The target was a VOC domain-containing protein from Alphaproteobacteria.

Target sequence: MIKVKQLAHACIFAHDLEATRSFYRDVLGMDTQFNFLRDGKIFGFYLNCGGRSHVEVFQKDEASYSELNQINHFCLEVENIDAAIAHIRAKGIDVTAKKHACDDTWQAWIRDPNGVKIELFEYTEKSAQFTGGDRIADW

Starting minibinder sequence: GEEEQFQRAKAFVNQPNKSPEERAEAIRIIREFLRAGQYDNALGLVYDFFMMNGLLPTPEEKEQLRAILREARPGAEAQREAARR

Structure prediction before any mutation:
Amino acid sequence: MIKVKQLAHACIFAHDLEATRSFYRDVLGMDTQFNFLRDGKIFGFYLNCGGRSHVEVFQKDEASYSELNQINHFCLEVENIDAAIAHIRAKGIDVTAKKHACDDTWQAWIRDPNGVKIELFEYTEKSAQFTGGDRIADW
Amino acid sequence: GEEEQFQRAKAFVNQPNKSPEERAEAIRIIREFLRAGQYDNALGLVYDFFMMNGLLPTPEEKEQLRAILREARPGAEAQREAARR
Repeated sequence: MIKVKQLAHACIFAHDLEATRSFYRDVLGMDTQFNFLRDGKIFGFYLNCGGRSHVEVFQKDEASYSELNQINHFCLEVENIDAAIAHIRAKGIDVTAKKHACDDTWQAWIRDPNGVKIELFEYTEKSAQFTGGDRIADW
Repeated sequence: GEEEQFQRAKAFVNQPNKSPEERAEAIRIIREFLRAGQYDNALGLVYDFFMMNGLLPTPEEKEQLRAILREARPGAEAQREAARR
């Protein structure tokens, strides 16, 4: 039996690696773990997410985000959603208002420079990810 | 004021499907924020520009935007440090 240990990374494509690295570092505090090199040039990198997971980024000029992408978004847990929203707005980035969701999480949403949709999460003690139980959708 | 100017610039930068002339104007506007020492605002507008224009910018336009990023980031860091005092 194969035993999955964790989600190791999500991979995104970037229109511009410098802008993407700058965004994740300056807005979300996600430093580069390492670069991928080809012919002495960077063509991708790994971004730290805390713990053992990463966001993997590759240069792909022709890629385009769609709301109908089957991998629609990825989510980043933050320690304090209010502080995260305030910091993001101070960096000149649009972020949605904090919402309490039907799974008892606090959530907000941003977009990266490639249009990639990012959810920000703060868990509560009652979050369904811990307590289980079916939840009626509130959207 | 500064906030109203930023919100107006942000509304323009966030309009999709810009012509070459509109992209040039957007880059010029972002540089005005850089020259005014509004480094966080300049950074945010660059990120919005890439988001809203996707595949449209020429290699030259991309390099102009990267140059803004490289200048604005140290300036924004300095302003945040000064504000803590």

All structures and effects described here came from a prediction model, and real binding may differ.

The first design changed the binder's leucine 55 to glycine, in a loop where the leucine rested against the target's Glu62. Computed binding went down. The model could not place the variant reliably, leaving it unclear whether the lost contact or a looser loop was responsible.

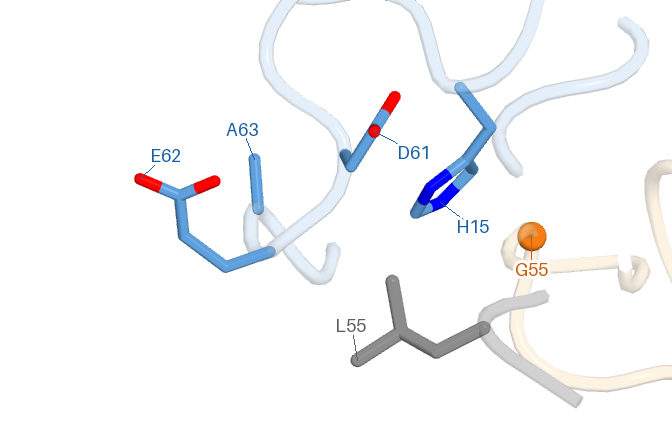
Leucine 55 (gray) to glycine (orange), overlaid on the earlier pose, with the target's His15, Asp61, Glu62 and Ala63 in blue. In every panel, a dashed line is a polar contact in that particular model; some don't hold up in repeat predictions, and the text doesn't count them.

Next came phenylalanine 50 to leucine, in the binder's third helix, where the ring lay against the target's Asp16, Ala19 and Pro113. This design ranked worse than the start. Its position on the target was uncertain, but the smaller leucine probably could not cover the same surface.

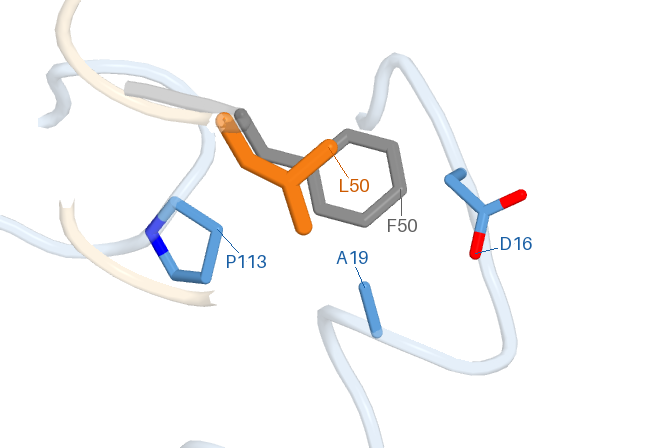
Phenylalanine 50 to leucine, overlaid on the earlier pose near the target's Asp16, Ala19 and Pro113.

In the same helix, changing aspartate 40 to isoleucine replaced a residue that only grazed the target's Ala90 and Lys91. The replacement was predicted to diminish binding. No dependable pose emerged, and such faint original contacts did not explain the loss.

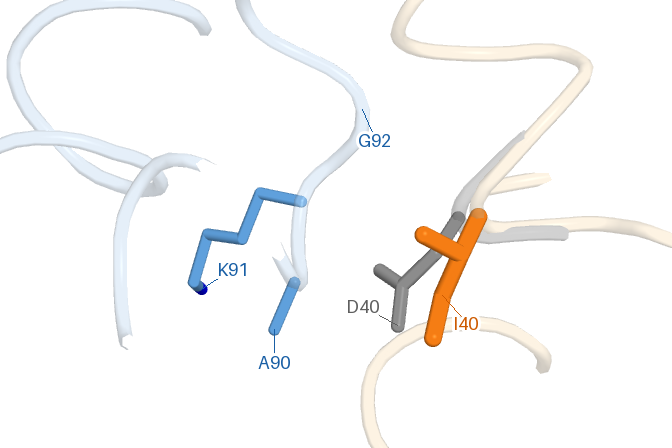
Aspartate 40 to isoleucine, beside the target's Ala90, Lys91 and Gly92.

Tyrosine 47 to aspartate altered a third-helix residue that hydrogen-bonded to the side chain and backbone of the target's Ser22 and nestled against Phe23, Ile93 and Pro113. By the model, this design was less likely to bind. Its placement was unresolved, though a short, charged side chain would be expected to suit that largely nonpolar patch poorly.

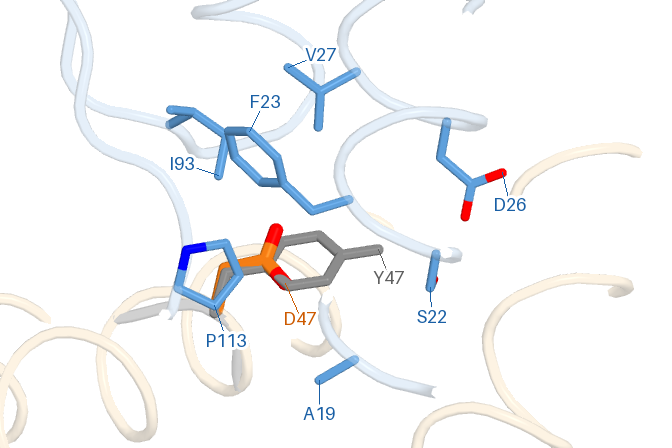
Tyrosine 47 to aspartate, overlaid on the earlier pose among the target's Ser22, Phe23, Ile93 and Pro113.

In the first helix, lysine 10 to asparagine replaced a side chain that made a salt bridge with the target's Asp94 and a hydrogen bond to the backbone of Gly92. The design ranked worse. The model settled on no clear arrangement, perhaps because asparagine lacked the reach and charge to pair with Asp94.

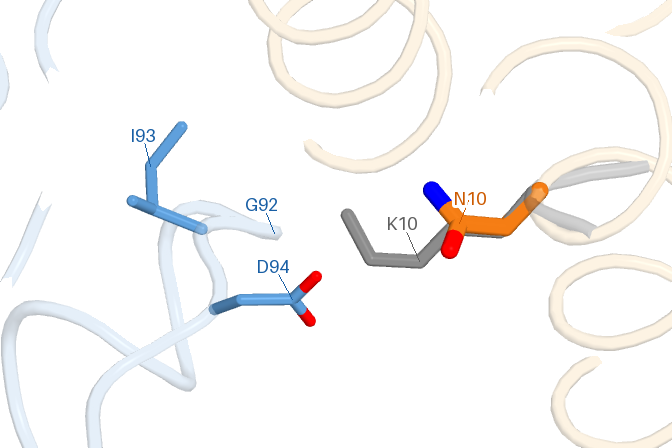
Lysine 10 to asparagine, overlaid on the earlier pose near the target's Gly92, Ile93 and Asp94.

Lysine 62 to serine was tried in the fourth helix, where the lysine paired with the target's Asp61 and hydrogen-bonded to the backbone of His15. Computed binding fell. The pose was again doubtful, and the small, neutral serine presumably could supply neither interaction.

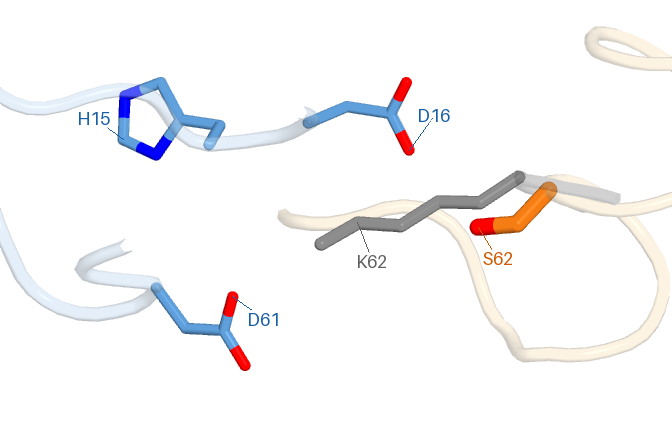
Lysine 62 to serine, overlaid on the earlier pose near the target's His15, Asp16 and Asp61.

Leucine 55 to tyrosine revisited the loop that touched the target's Glu62. This design ranked below the start. It yielded no trustworthy contacts to explain the result, although the bulky ring may have been hard to accommodate.

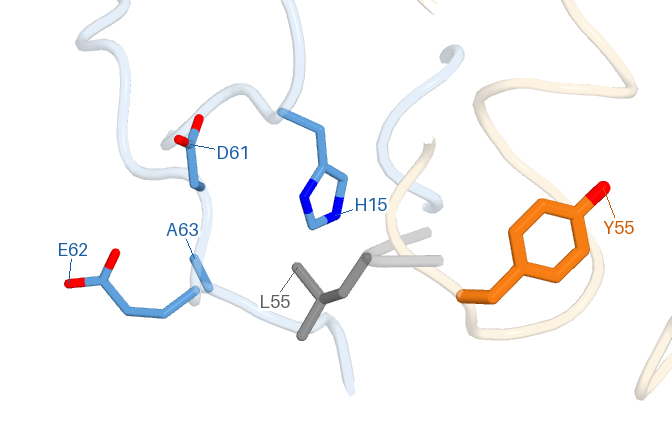
Leucine 55 to tyrosine, overlaid on the earlier pose near the target's His15, Asp61 and Glu62.

Arginine 80 to glutamate reversed a charge in the fourth helix, where the arginine lay against the target's similarly positive Lys91. Computed binding went up, and this became the working design. Glu80 formed a salt bridge with Lys91, as did the binder's Asp40. Turning a repulsion into an attraction was the likely benefit.

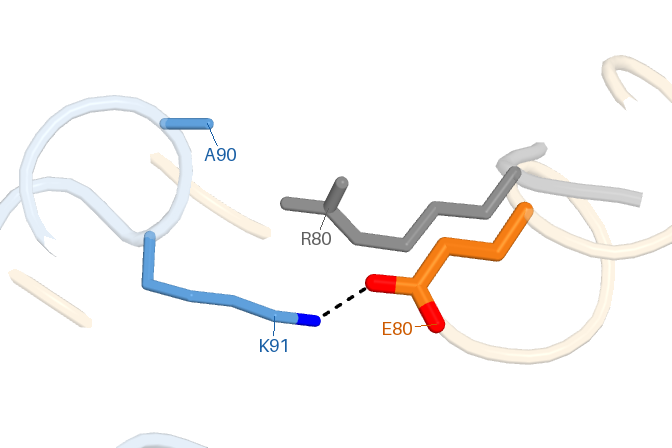
Arginine 80 to glutamate, beside the target's Ala90 and Lys91.

On this new background, phenylalanine 50 to leucine was tried again. The phenylalanine now contacted the target's His15, including a backbone hydrogen bond, as well as Asp16, Ala19 and Pro113. The variant ranked far worse than the working design. It could not be positioned with confidence, again suggesting that the broad ring helped seat the helix.

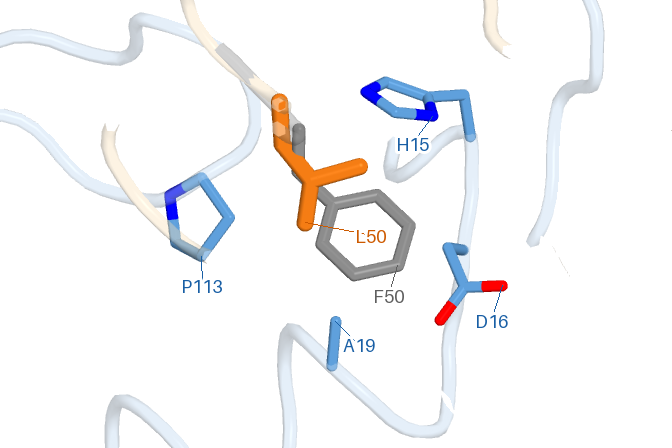
Phenylalanine 50 to leucine, overlaid on the earlier pose near the target's His15, Asp16, Ala19 and Pro113.

Aspartate 48 to glutamine removed a third-helix negative charge that sat close to the target's Asp94. The replacement was predicted to boost binding and joined Glu80 in the working design. Gln48 only brushed the target's Gly92, Ile93 and Asp94, so the gain probably came from relieved repulsion. Elsewhere, the binder's Tyr47 reached the target's Val27, its Glu77 no longer sat close to the target's Asp26, and its Lys10 lost the hydrogen bond to the target's Gly92.

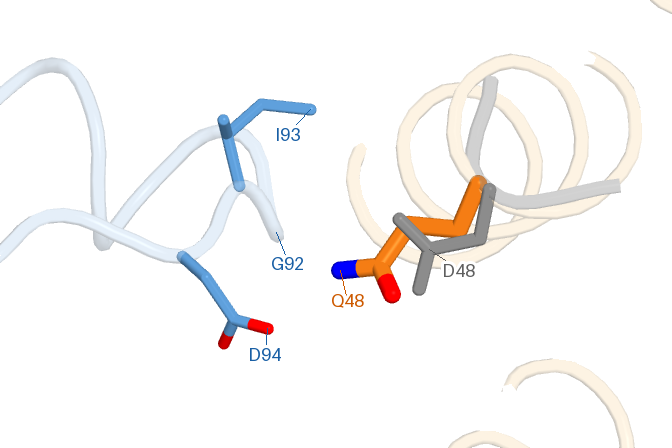
Aspartate 48 to glutamine, beside the target's Gly92, Ile93 and Asp94.

Leucine 55 to glycine was then repeated, with the leucine now touching the target's His15 and Glu62. By the model, the design was more likely to bind, and Gly55 was carried forward with Gln48 and Glu80. The glycine made only marginal contact with the target's His15 and Asp61. The binder's Glu80 gained a salt bridge to the target's Lys91 in this pose, while Tyr47 left the target's Val27 and Glu77 again neared the target's Asp26. These shifts did not clearly explain the gain, and the opposite result earlier suggested that the effect depended on the rest of the binder.

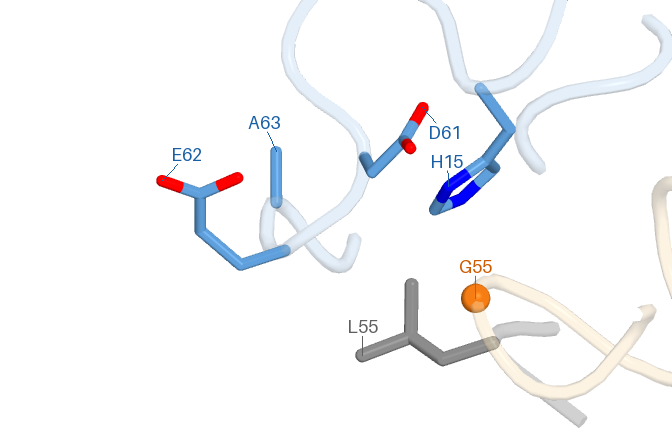
Leucine 55 to glycine, near the target's His15, Asp61, Glu62 and Ala63.

Phenylalanine 50 to leucine was next applied to this working design, where the ring covered the target's Asp16, Ala19 and Pro113. Computed binding declined. Of those partners Leu50 kept only Pro113, and the binder's Arg66 and Arg70 lost contacts with the target's Glu18, including the Arg70 salt bridge. New contacts from Tyr47 to the target's Val27 and from Arg73 to the target's Ser22 apparently did not compensate for the poorer fit.

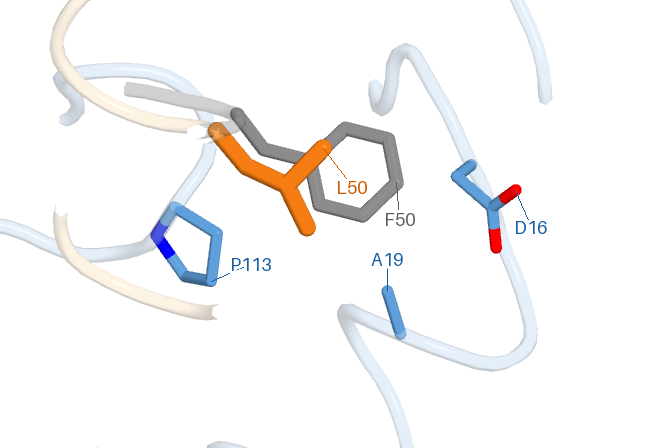
Phenylalanine 50 to leucine, with the target's Asp16, Ala19 and Pro113.

Glycine 44 to alanine added a methyl group where the third helix skimmed the target's Lys91, Gly92 and Ile93. The ranking was essentially unchanged, and the replacement was not kept. Ala44 met the target's Gly92, while the binder's Arg70 fitted less closely against the target's Glu18. There seemed to be room for a methyl group but little to gain from it.

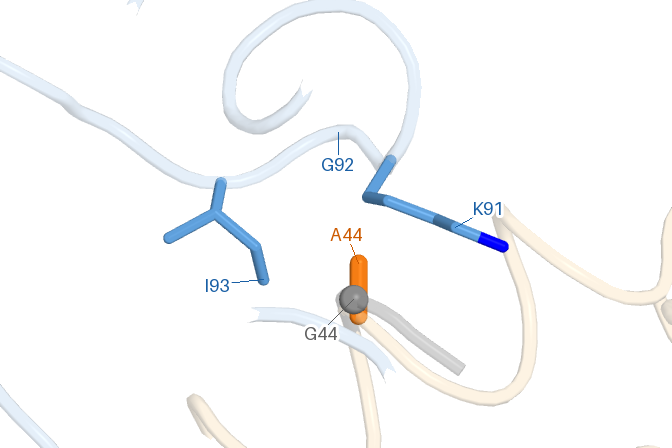
Glycine 44 to alanine, beside the target's Lys91, Gly92 and Ile93.

Aspartate 40 to tyrosine replaced a residue that by now lay against the target's Lys91 and formed a salt bridge with it. The design ranked worse. Tyr40 still touched the lysine and hydrogen-bonded to it, probably a poor substitute for the charge pair. The binder's Phe6 also lost contact with the target's Gly92, and Tyr47 lost its bond to the backbone of the target's Ser22.

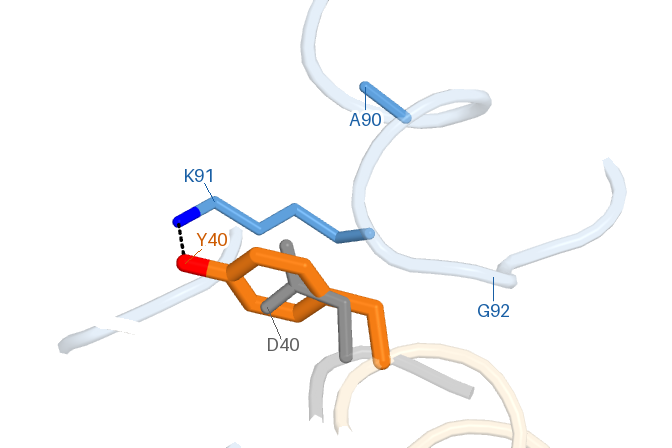
Aspartate 40 to tyrosine, beside the target's Ala90, Lys91 and Gly92.

With lysine 62 to threonine, the side chain linking the binder to the target's Asp61 and His15 was exchanged again. This was predicted to diminish binding sharply. Thr62 made neither link and scarcely reached the target's Asp16, while the binder's Tyr47 and Arg70 loosened their holds on the target's Ser22 and Glu18, respectively. As with serine, a short, neutral residue seemed unable to replace a long, positive one.

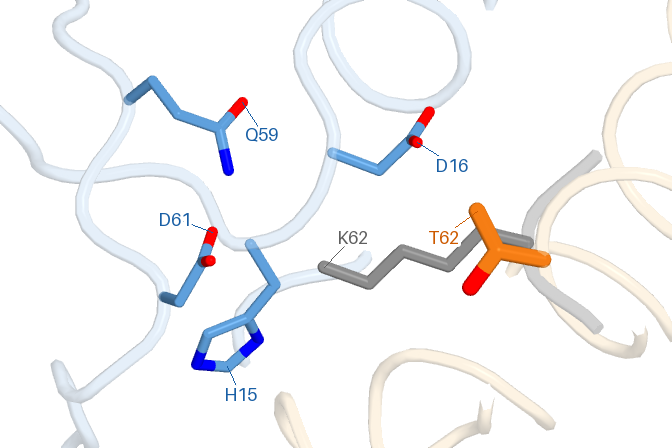
Lysine 62 to threonine, near the target's His15, Asp16, Gln59 and Asp61.

Phenylalanine 50 to asparagine put a small polar group where the ring met the target's Asp16, Ala19 and Pro113. Computed binding dropped steeply. No reliable pose was found, plausibly because asparagine offered neither the ring's size nor its nonpolar face.

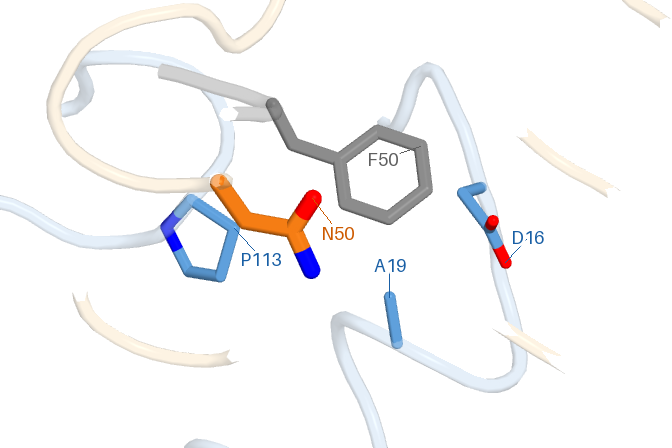
Phenylalanine 50 to asparagine, overlaid on the earlier pose near the target's Asp16, Ala19 and Pro113.

Aspartate 40 to leucine substituted a nonpolar side chain for the acid paired with the target's Lys91. The model judged this design less likely to bind. Leu40 stayed against the lysine but could form no salt bridge. Together with the isoleucine and tyrosine results, this suggested that negative charge suited the position better than bulk.

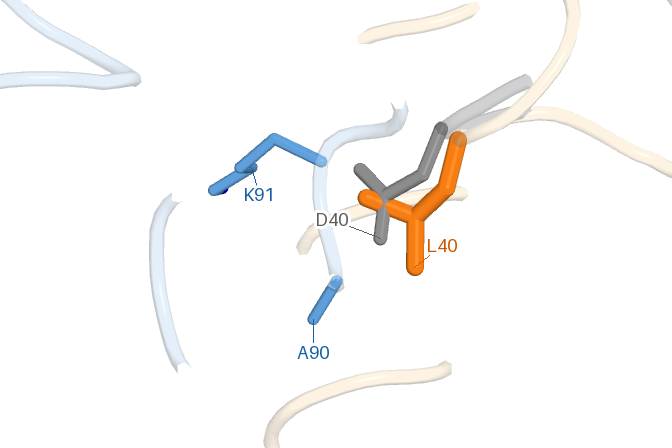
Aspartate 40 to leucine, beside the target's Ala90 and Lys91.

Tyrosine 47 to isoleucine replaced the residue that hydrogen-bonded to the target's Ser22 and lay against Phe23, Ile93 and Pro113. It ranked worse than the working design. Ile47 retained the nonpolar partners but lost Ser22 altogether, implying that the site favored a ring with a hydroxyl over hydrophobicity alone.

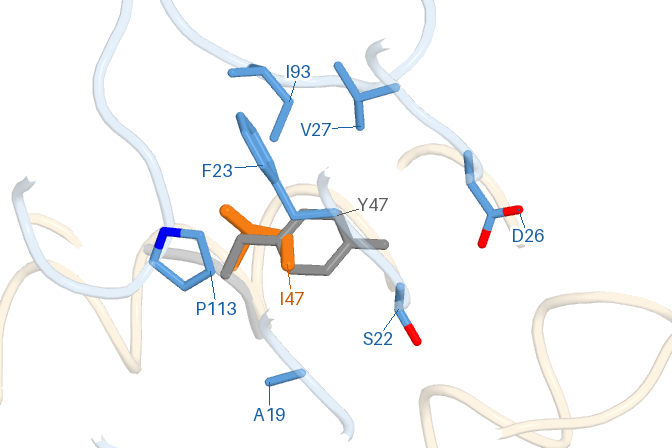
Tyrosine 47 to isoleucine, among the target's Ser22, Phe23, Ile93 and Pro113.

The best design overall therefore combined arginine 80 to glutamate, aspartate 48 to glutamine and leucine 55 to glycine. It ranked far better than the start, and its interface was predicted with confidence.

Final minibinder sequence: GEEEQFQRAKAFVNQPNKSPEERAEAIRIIREFLRAGQYDNALGLVYQFFMMNGGLPTPEEKEQLRAILREARPGAEAQEEAARR

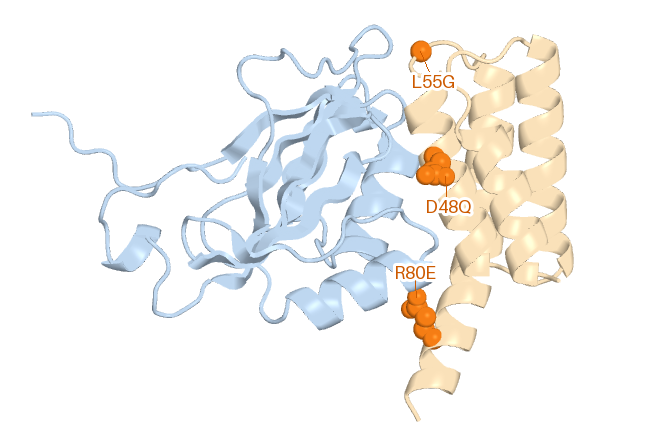
The final complex, with the target in pale blue, the binder in pale orange and the replaced side chains as orange spheres.

Against this target, the predictions favored an aromatic center on the binder's third helix: Tyr47 to bond with the target's Ser22 and cover Phe23 and Ile93, and Phe50 to span Asp16, Ala19 and Pro113. Smaller residues ranked worse at both positions. The binder's Met51 added packing and a backbone hydrogen bond at the target's Pro113, although it was never varied.

Around this center, the predictions favored complementary charges. The target's Asp94 and Asp61 called for long, positive side chains at binder positions 10 and 62, and its Lys91 for acids at 40 and 80. The binder's Arg66, Arg70 and Arg73, also untested, paired with the target's Asp16, Glu18 and Asp26. Glycine at binder position 55 helped only once Glu80 and Gln48 were present. The choices to avoid, by the model, were like charges facing the target's Lys91 or Asp94, shortened lysines, and bulky neutral residues in place of the binder's Asp40.